Side-chain replacements in a nanobody designed against a Diorhabda acylphosphatase-1-like protein

Target, acylphosphatase-1-like from Diorhabda: MAEKLISVEFEVFGRVQGVLFGRYMMKAAKYLQVRGLITNTHRHSVKGVIEGRSSSIESMKWWLRKQGSPFSYIALTIFTDEKEIDQYTYKSFKVRA

Starting nanobody, numbered sequentially along the chain: QVQLVESGGGLVQAGGSLRLSCAASRRISSNSAMAWFRQAPGKEREFVAKINWRSGSTTYGDSVKGRFTISRDKGKNTVYLQMDSLKPEDTAVYYCAARENIGKFNDPDFYIYWGQGTQVTVSS

Co-folded model of the target and the binder:
């Protein structure tokens, strides 16, 4: 059976702004063929959306919960609206300031 | 590729009503959100309302809650914004937008397709 395509939204709280979090996430997303976006919030967090094959999404979730960028500190990661999708809706993975 | 075309903007007195329409060039997928945003001069684009295409469930920005109603007609691939009790601060360019992967975040960055906008001016 073909592996499912999954979408999920996220927010990561901690020391995650000003530590190249989005740049490192983009590298991981490119390797995993994950699309979507990440942006800073007005609070000490980043938020976004990821789309990818089920196994890639689980790897990206682990990265968002446990790894982050080298100088980041992840205090809490929240995932919402996880669902199966029929096709990618974003063309790439983008980092928004 | 989806094209969105807004219509129904114009000049209206405070306290009045206006109905905006946004027609999509193709059938909207069931996993989509259709939304209205607005932008006043010198301000950032503000979320107004969204509707889940499949369920019809709606979400509103705080500044318009109770006054504006978003709705859709699936057969016509059209979303509407009924604007009642209009105030001068509702003056803005109103944009229709769509995202084919509905989620909780209402930032414009999550929306993929955009109309060109329609001007709404509310005189005092």
């Amino acid at each position: 059976m073909a592996e499912k395509l999954i979408s999920v939204e996220f927010e990561v709280f901690g020391r995650v702004q000003g530590v190249l979090f989005g740049r490192y996430m983009m590298k991981a997303a490119k390797y995993l063929q994950v699309r979507g976006l990440i942006t800073n919030t007005h609070r000490h967090s980043v938020k976004g959306v990821i789309e990818g094959r089920s196994s890639s999404i689980e790897s990206m979730k682990w990265w968002l919960r446990k790894q982050g960028s080298p100088f980041s500190y992840i205090a809490l990661t929240i995932f919402t609206d996880e669902k199966e999708i029929d096709q990618y809706t974003y063309k790439s993975f983008k980092v928004r300031a | 590729q989806v094209q969105l075309v807004e219509s129904g903007g114009g000049l209206v007195q405070a306290g009045g009503s206006l109905r905006l329409s946004c027609a999509a060039s193709r059938r909207i997928s069931s996993n989509s959100a259709m939304a209205w945003f607005r932008q006043a001069p010198g301000k950032e684009r503000e979320f107004v309302a969204k509707i889940n295409w499949r369920s019809g469930s709606t979400t509103y920005g705080d500044s318009v809650k109770g006054r504006f109603t978003i709705s859709r007609d699936k057969g016509k691939n059209t979303v509407y914004l009924q604007m009642d009790s209009l105030k001068p601060e509702d003056t803005a360019v109103y944009y229709c937008a769509a995202r084919e992967n509905i989620g909780k975040f209402n930032d414009p960055d999550f929306y993929i397709y955009w109309g060109q906008g329609t001007q709404v001016t509310v005189s005092s």

All structures and effects described here were predicted by computation, and none was checked by experiment.

Trial 1 made the replacement K104T in CDR3, where K104 formed backbone hydrogen bonds with target E9 and D81. The variant was predicted to associate far less readily than the starting design. No reliable pose emerged, and backbone contacts, which threonine can also make, did not explain the loss.

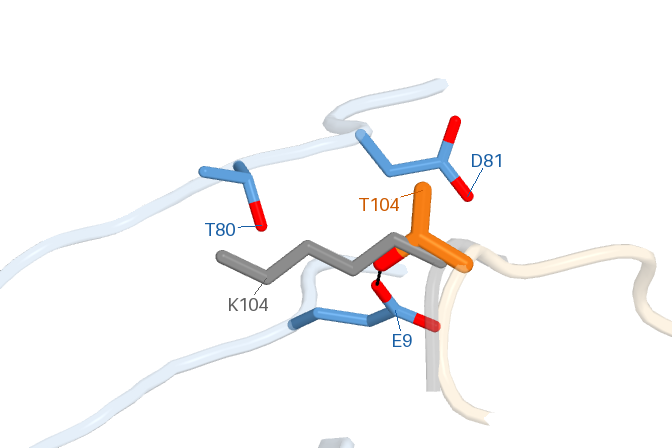
K104T near target E9, T80 and D81, with the old side chain gray, the new one orange and target residues blue. Only one of the repeated predictions is pictured each time, with dashes for its possible hydrogen bonds; the text follows the consensus of the predictions, so the two can differ.

Trial 2 tested D109Q in CDR3, where the aspartate lay against target R96 in a salt bridge. The modelled complex bound far less tightly than that of the starting design, and its arrangement was uncertain. Removing the charge may have cost an attraction that nothing else in this loop supplied.

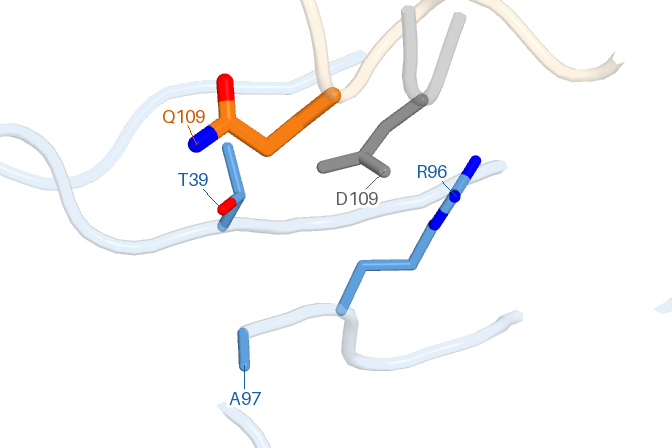
D109Q with target T39, R96 and A97.

Trial 3 introduced N101Y in CDR3. The asparagine hydrogen-bonded to target S7, E51 and K83 and rested against T89. In prediction, the variant looked like a much worse binder, with no dependable placement. A bulky ring was probably ill suited to this close polar network.

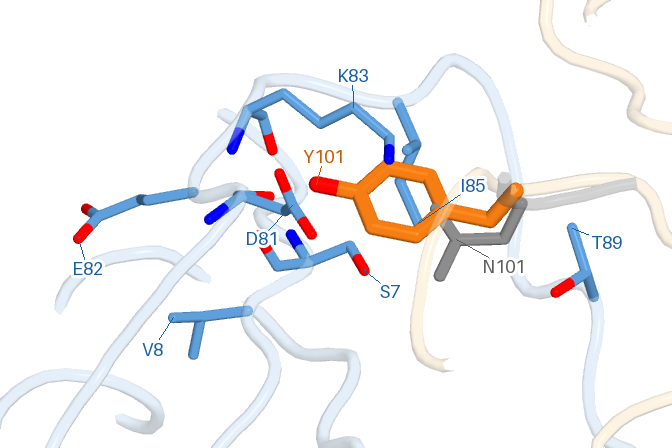
N101Y overlaid on the earlier pose, near target S7, K83 and T89.

Trial 4 combined E100R, G103Q and F105Y in CDR3. E100 lay against target T89, G103 grazed E9 and D81, and F105 contacted E9, F10 and K47, with a backbone hydrogen bond to E9. The computed verdict was a severely impaired binder without a settled pose. Charge reversal, loss of glycine flexibility and the added hydroxyl could not be separated as causes.

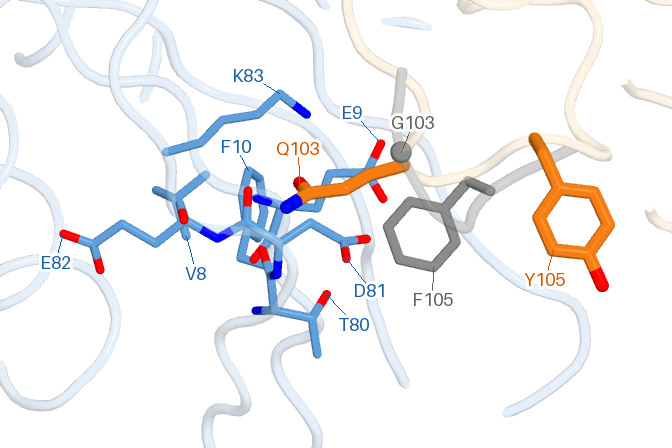
F105Y and G103Q overlaid on the earlier pose, near target E9, F10 and D81.

Trial 5 made E100G alone, removing the side chain that touched target T89. This seemed to diminish predicted affinity sharply and left the pose unresolved. The glutamate may have mattered through that contact or by shaping CDR3.

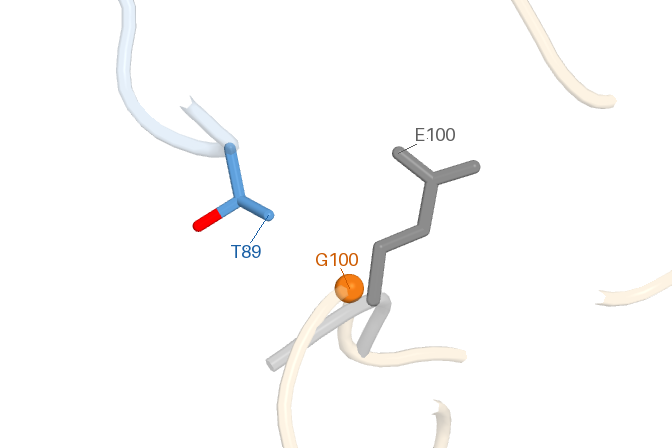
E100G with target T89.

Trial 6 tested E100A at the same position beside target T89. The variant was expected to associate far less readily, again without a trustworthy pose. Since alanine fared like glycine, added backbone flexibility was unlikely to be the whole explanation, and the glutamate's length or charge probably counted.

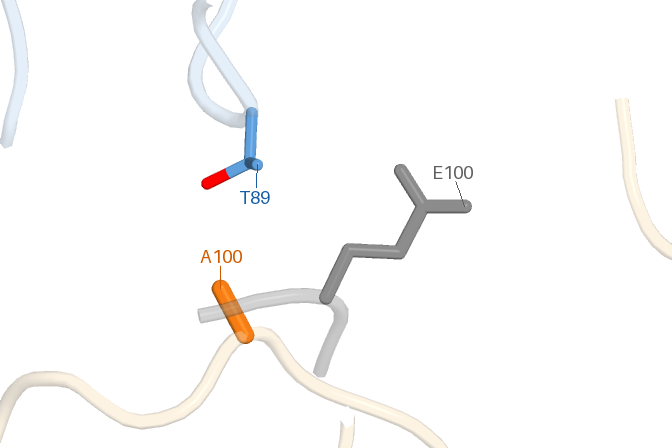
E100A overlaid on the earlier pose, near target T89.

Trial 7 combined K104T, D109Q and I112D in CDR3. K104 had backbone hydrogen bonds to target E9 and D81, D109 paired with R96, and I112 lay against T89 and Y90. The complex was predicted to bind more tightly than the starting one, and this variant became the working design.

The pose shifted. Binder D112 formed salt bridges with target K94 and R96. Q109 settled against target T39 and R96, with a backbone hydrogen bond to R96 and a hydrogen bond to the A97 backbone. T104 lay against target E9 and hydrogen-bonded to it through side chain and backbone. Binder N101 traded its bonds to target S7 and E51 for one to Y90, I102 reached target S7, and R99 lost its salt bridge to target E9.

K104T and D109Q had each been unfavorable alone, so their effects depended on context. Plausibly, D112 took over the pairing with target R96 and freed position 109 for hydrogen bonding. I112D was never tested alone, however, so the gain belonged to the combination.

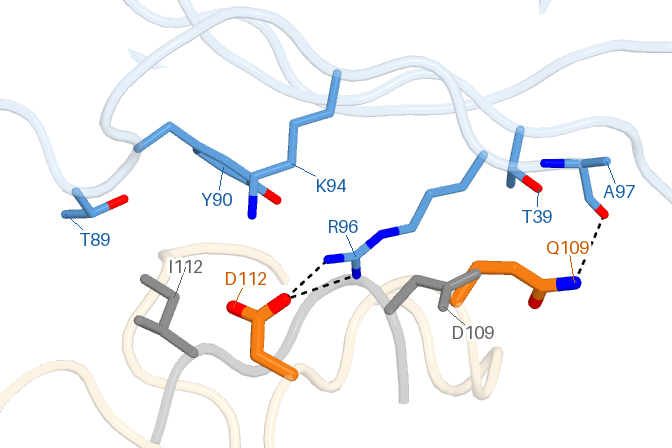
D109Q and I112D with target T39, T89, Y90, K94, R96 and A97.

Trial 8 applied E100G to the working design, in which E100 only brushed target T89. The variant looked like a far worse binder in the model and lacked a credible pose. So slight a contact did not account for this, which suggested a role for E100 in loop shape or charge balance.

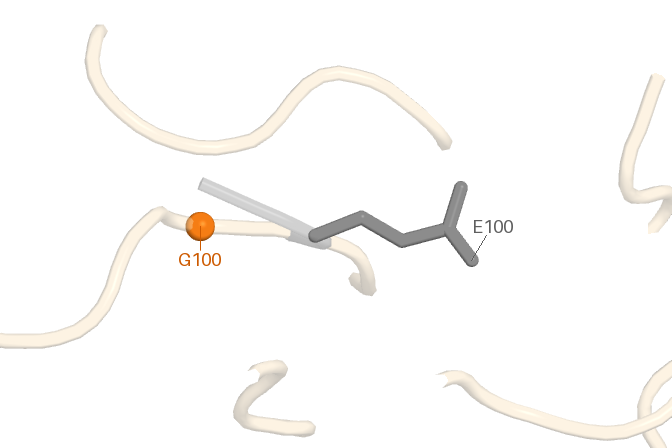
E100G overlaid on the earlier pose, with no target residue close enough to draw.

Trial 9 made N31L in CDR1, where the asparagine had marginal contact with target T89. The predicted verdict was a greatly impaired binder of uncertain placement. The contacts offered no explanation, although a hydrophobic side chain could have disturbed the loop.

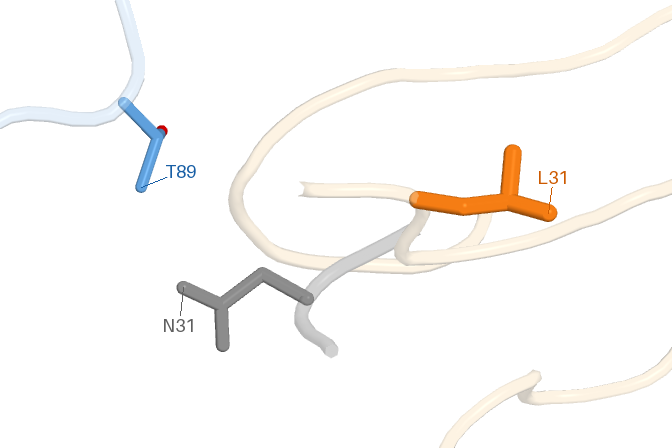
N31L overlaid on the earlier pose, near target T89.

Trial 10 combined D107R, Q109I and F110H in CDR3. D107 formed a salt bridge with target K47, Q109 bonded to R96 and A97, and F110 covered L37, T39, K47 and G48. Together they seemed to reduce computed affinity greatly, and no firm pose remained. An arginine facing lysine, a lost amide and a more polar ring were all possible causes.

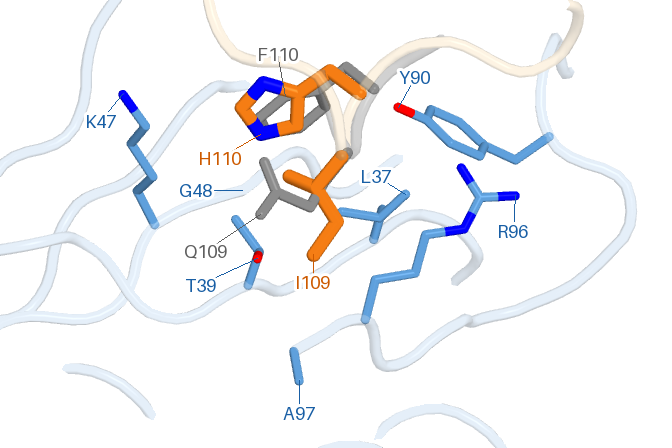
F110H and Q109I overlaid on the earlier pose, near target L37, T39, K47 and R96.

Trial 11 combined I102N, F105Q and Q109Y in CDR3. I102 contacted target S7, E51, K83 and T89, F105 lay on E9, K47 and G48, and Q109 engaged T39, R96 and A97. The variant was predicted to associate far less readily than the working design and could not be placed reliably. Lost hydrophobic packing or crowding by the tyrosine may have been responsible.

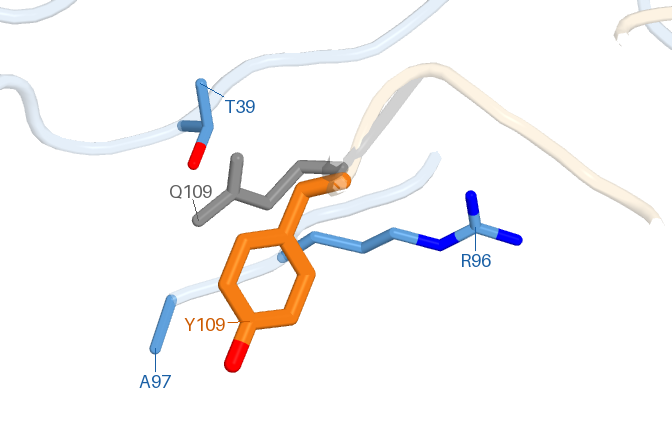
Q109Y overlaid on the earlier pose, near target T39, R96 and A97.

Trial 12 combined N101G, F105L and Y111I in CDR3. N101 touched target T89 and hydrogen-bonded to Y90, F105 lay on E9, K47 and G48, and Y111 skimmed R96. The modelled complex bound far less tightly, with no clear geometry. The loop had given up an amide and both aromatic rings at once, so no single cause could be assigned.

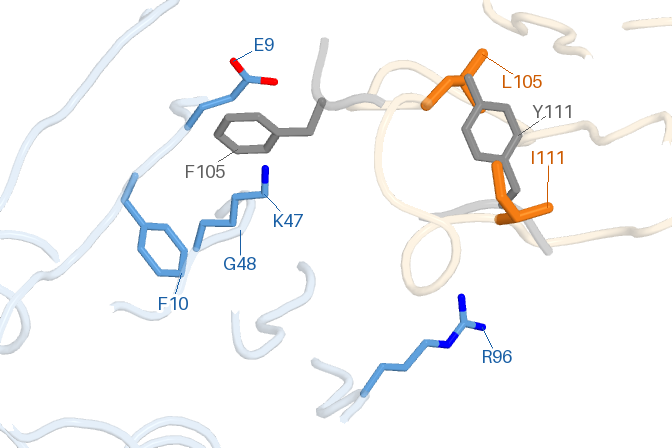
F105L and Y111I overlaid on the earlier pose, near target E9, F10, K47 and R96.

Trial 13 combined T104I, F105Y and Q109E. T104 hydrogen-bonded to target E9, F105 lay against E9, K47 and G48, and Q109 bonded to R96 and A97. By prediction the variant looked like a much poorer binder, and its pose was indeterminate. Isoleucine lacks threonine's hydroxyl and glutamate lacks glutamine's hydrogen-bond donor, but the tyrosine could equally have contributed.

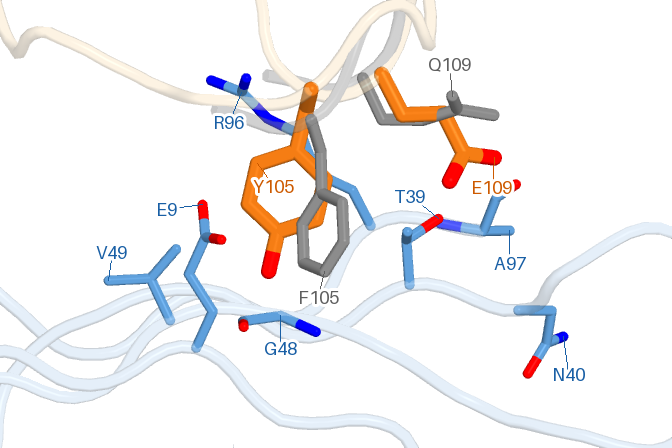
F105Y and Q109E overlaid on the earlier pose, near target E9, T39, R96 and A97.

Trial 14 made D107A alone, at the aspartate that lay against target K47 in a salt bridge. The computed verdict was a heavily impaired binder with no dependable pose. This single replacement suggested that the charge pair helped anchor CDR3.

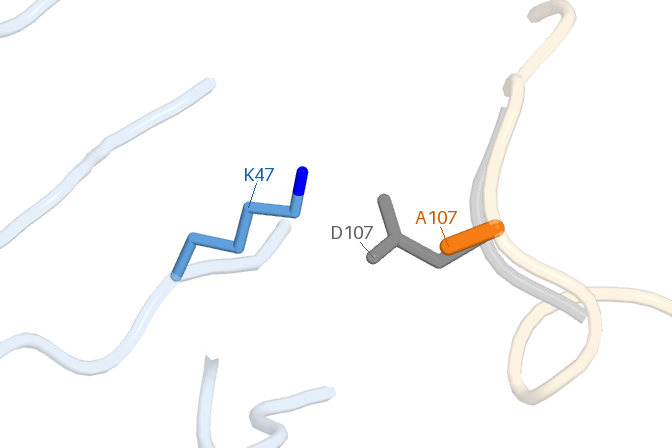
D107A overlaid on the earlier pose, near target K47.

Trial 15 tested Q109R, at the glutamine contacting target T39, R96 and A97. It seemed to lower predicted affinity steeply, leaving the pose in doubt. A longer, positive side chain beside target R96 would likely meet both repulsion and crowding.

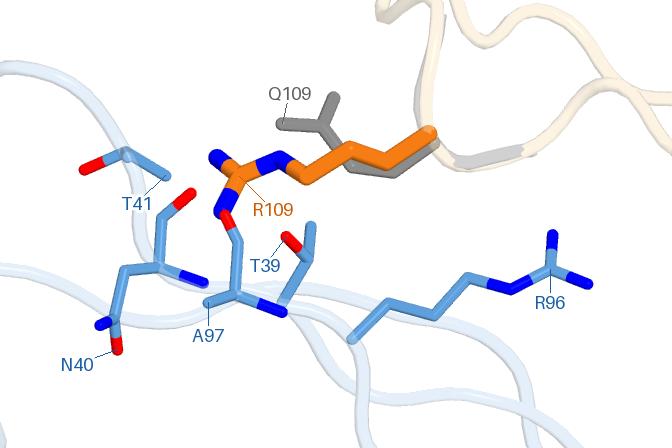
Q109R overlaid on the earlier pose, near target T39, R96 and A97.

Trial 16 made M34V in CDR1, where the methionine had no persistent target contact. The variant was predicted to associate more readily and became the working design. V34 also stayed clear of the target. Binder I102 gained a backbone hydrogen bond to target K83 while leaving S7 and E51, T104 reached target D81, and N101 lost its bond to target Y90. This position usually points into the nanobody core, so the smaller side chain may have adjusted the loops indirectly.

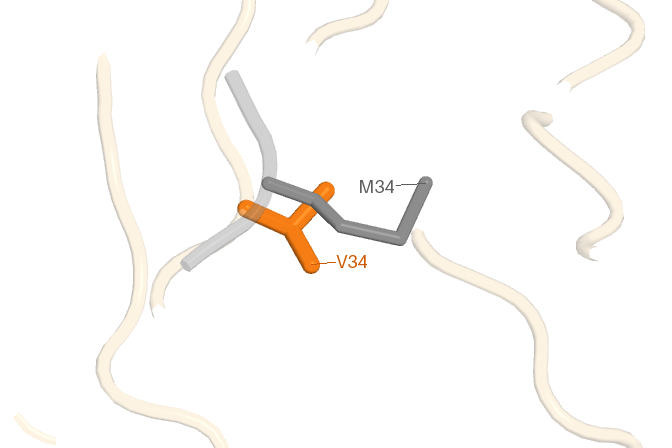
M34V, with no target residue close enough to draw.

Trial 17 made Y111F in CDR3, where the tyrosine only grazed target R96. The complex was predicted to bind more tightly, and the replacement was kept. F111 touched R96 just as lightly, so the contacts did not explain the gain. Dropping the hydroxyl while keeping the ring may have suited the loop's own packing.

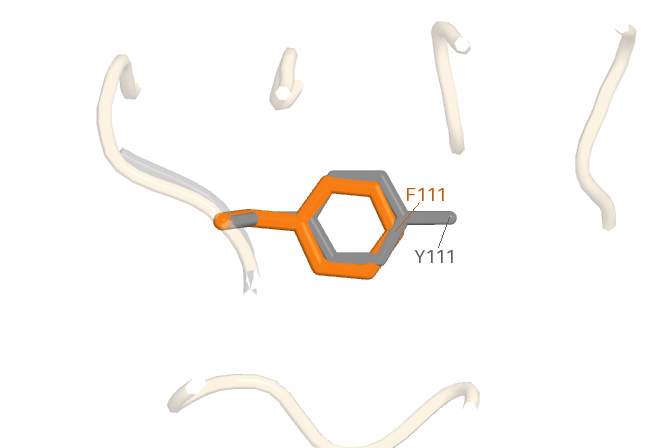
Y111F, with no target residue close enough to draw.

This variant, carrying M34V, K104T, D109Q, Y111F and I112D, was the best overall. It was predicted to bind far better than the starting design, with a confidently modelled interface that included a hydrogen bond from framework E44 to target H42.

Final nanobody: QVQLVESGGGLVQAGGSLRLSCAASRRISSNSAVAWFRQAPGKEREFVAKINWRSGSTTYGDSVKGRFTISRDKGKNTVYLQMDSLKPEDTAVYYCAARENIGTFNDPQFFDYWGQGTQVTVSS

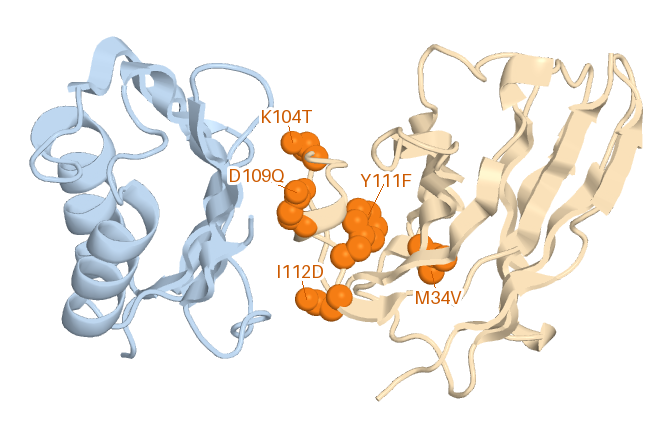
The final complex, with the target pale blue, the binder pale orange and side chains that differ from the start as orange spheres.

The predictions favored an interface carried by CDR3, with acidic side chains facing the target's basic residues: D107 against K47, and D112 against K94 and R96. With D112 present, they favored neutral polar side chains at binder positions 104 and 109, threonine bonding to target E9 and glutamine to R96 and A97. Binder N101 lay against target T89 and Y90, and I102 made a backbone bond to target K83. Phenylalanine at 105 covered target E9 and K47, and at 110 covered L37, T39, K47 and G48, although I102 and these rings were only replaced in combinations. Away from close contact, the predictions preferred valine at 34 and phenylalanine at 111. They disfavored shortening E100 or D107, arginine at 109, tyrosine at 101 in the starting pose, leucine at 31, and making K104T or D109Q in isolation.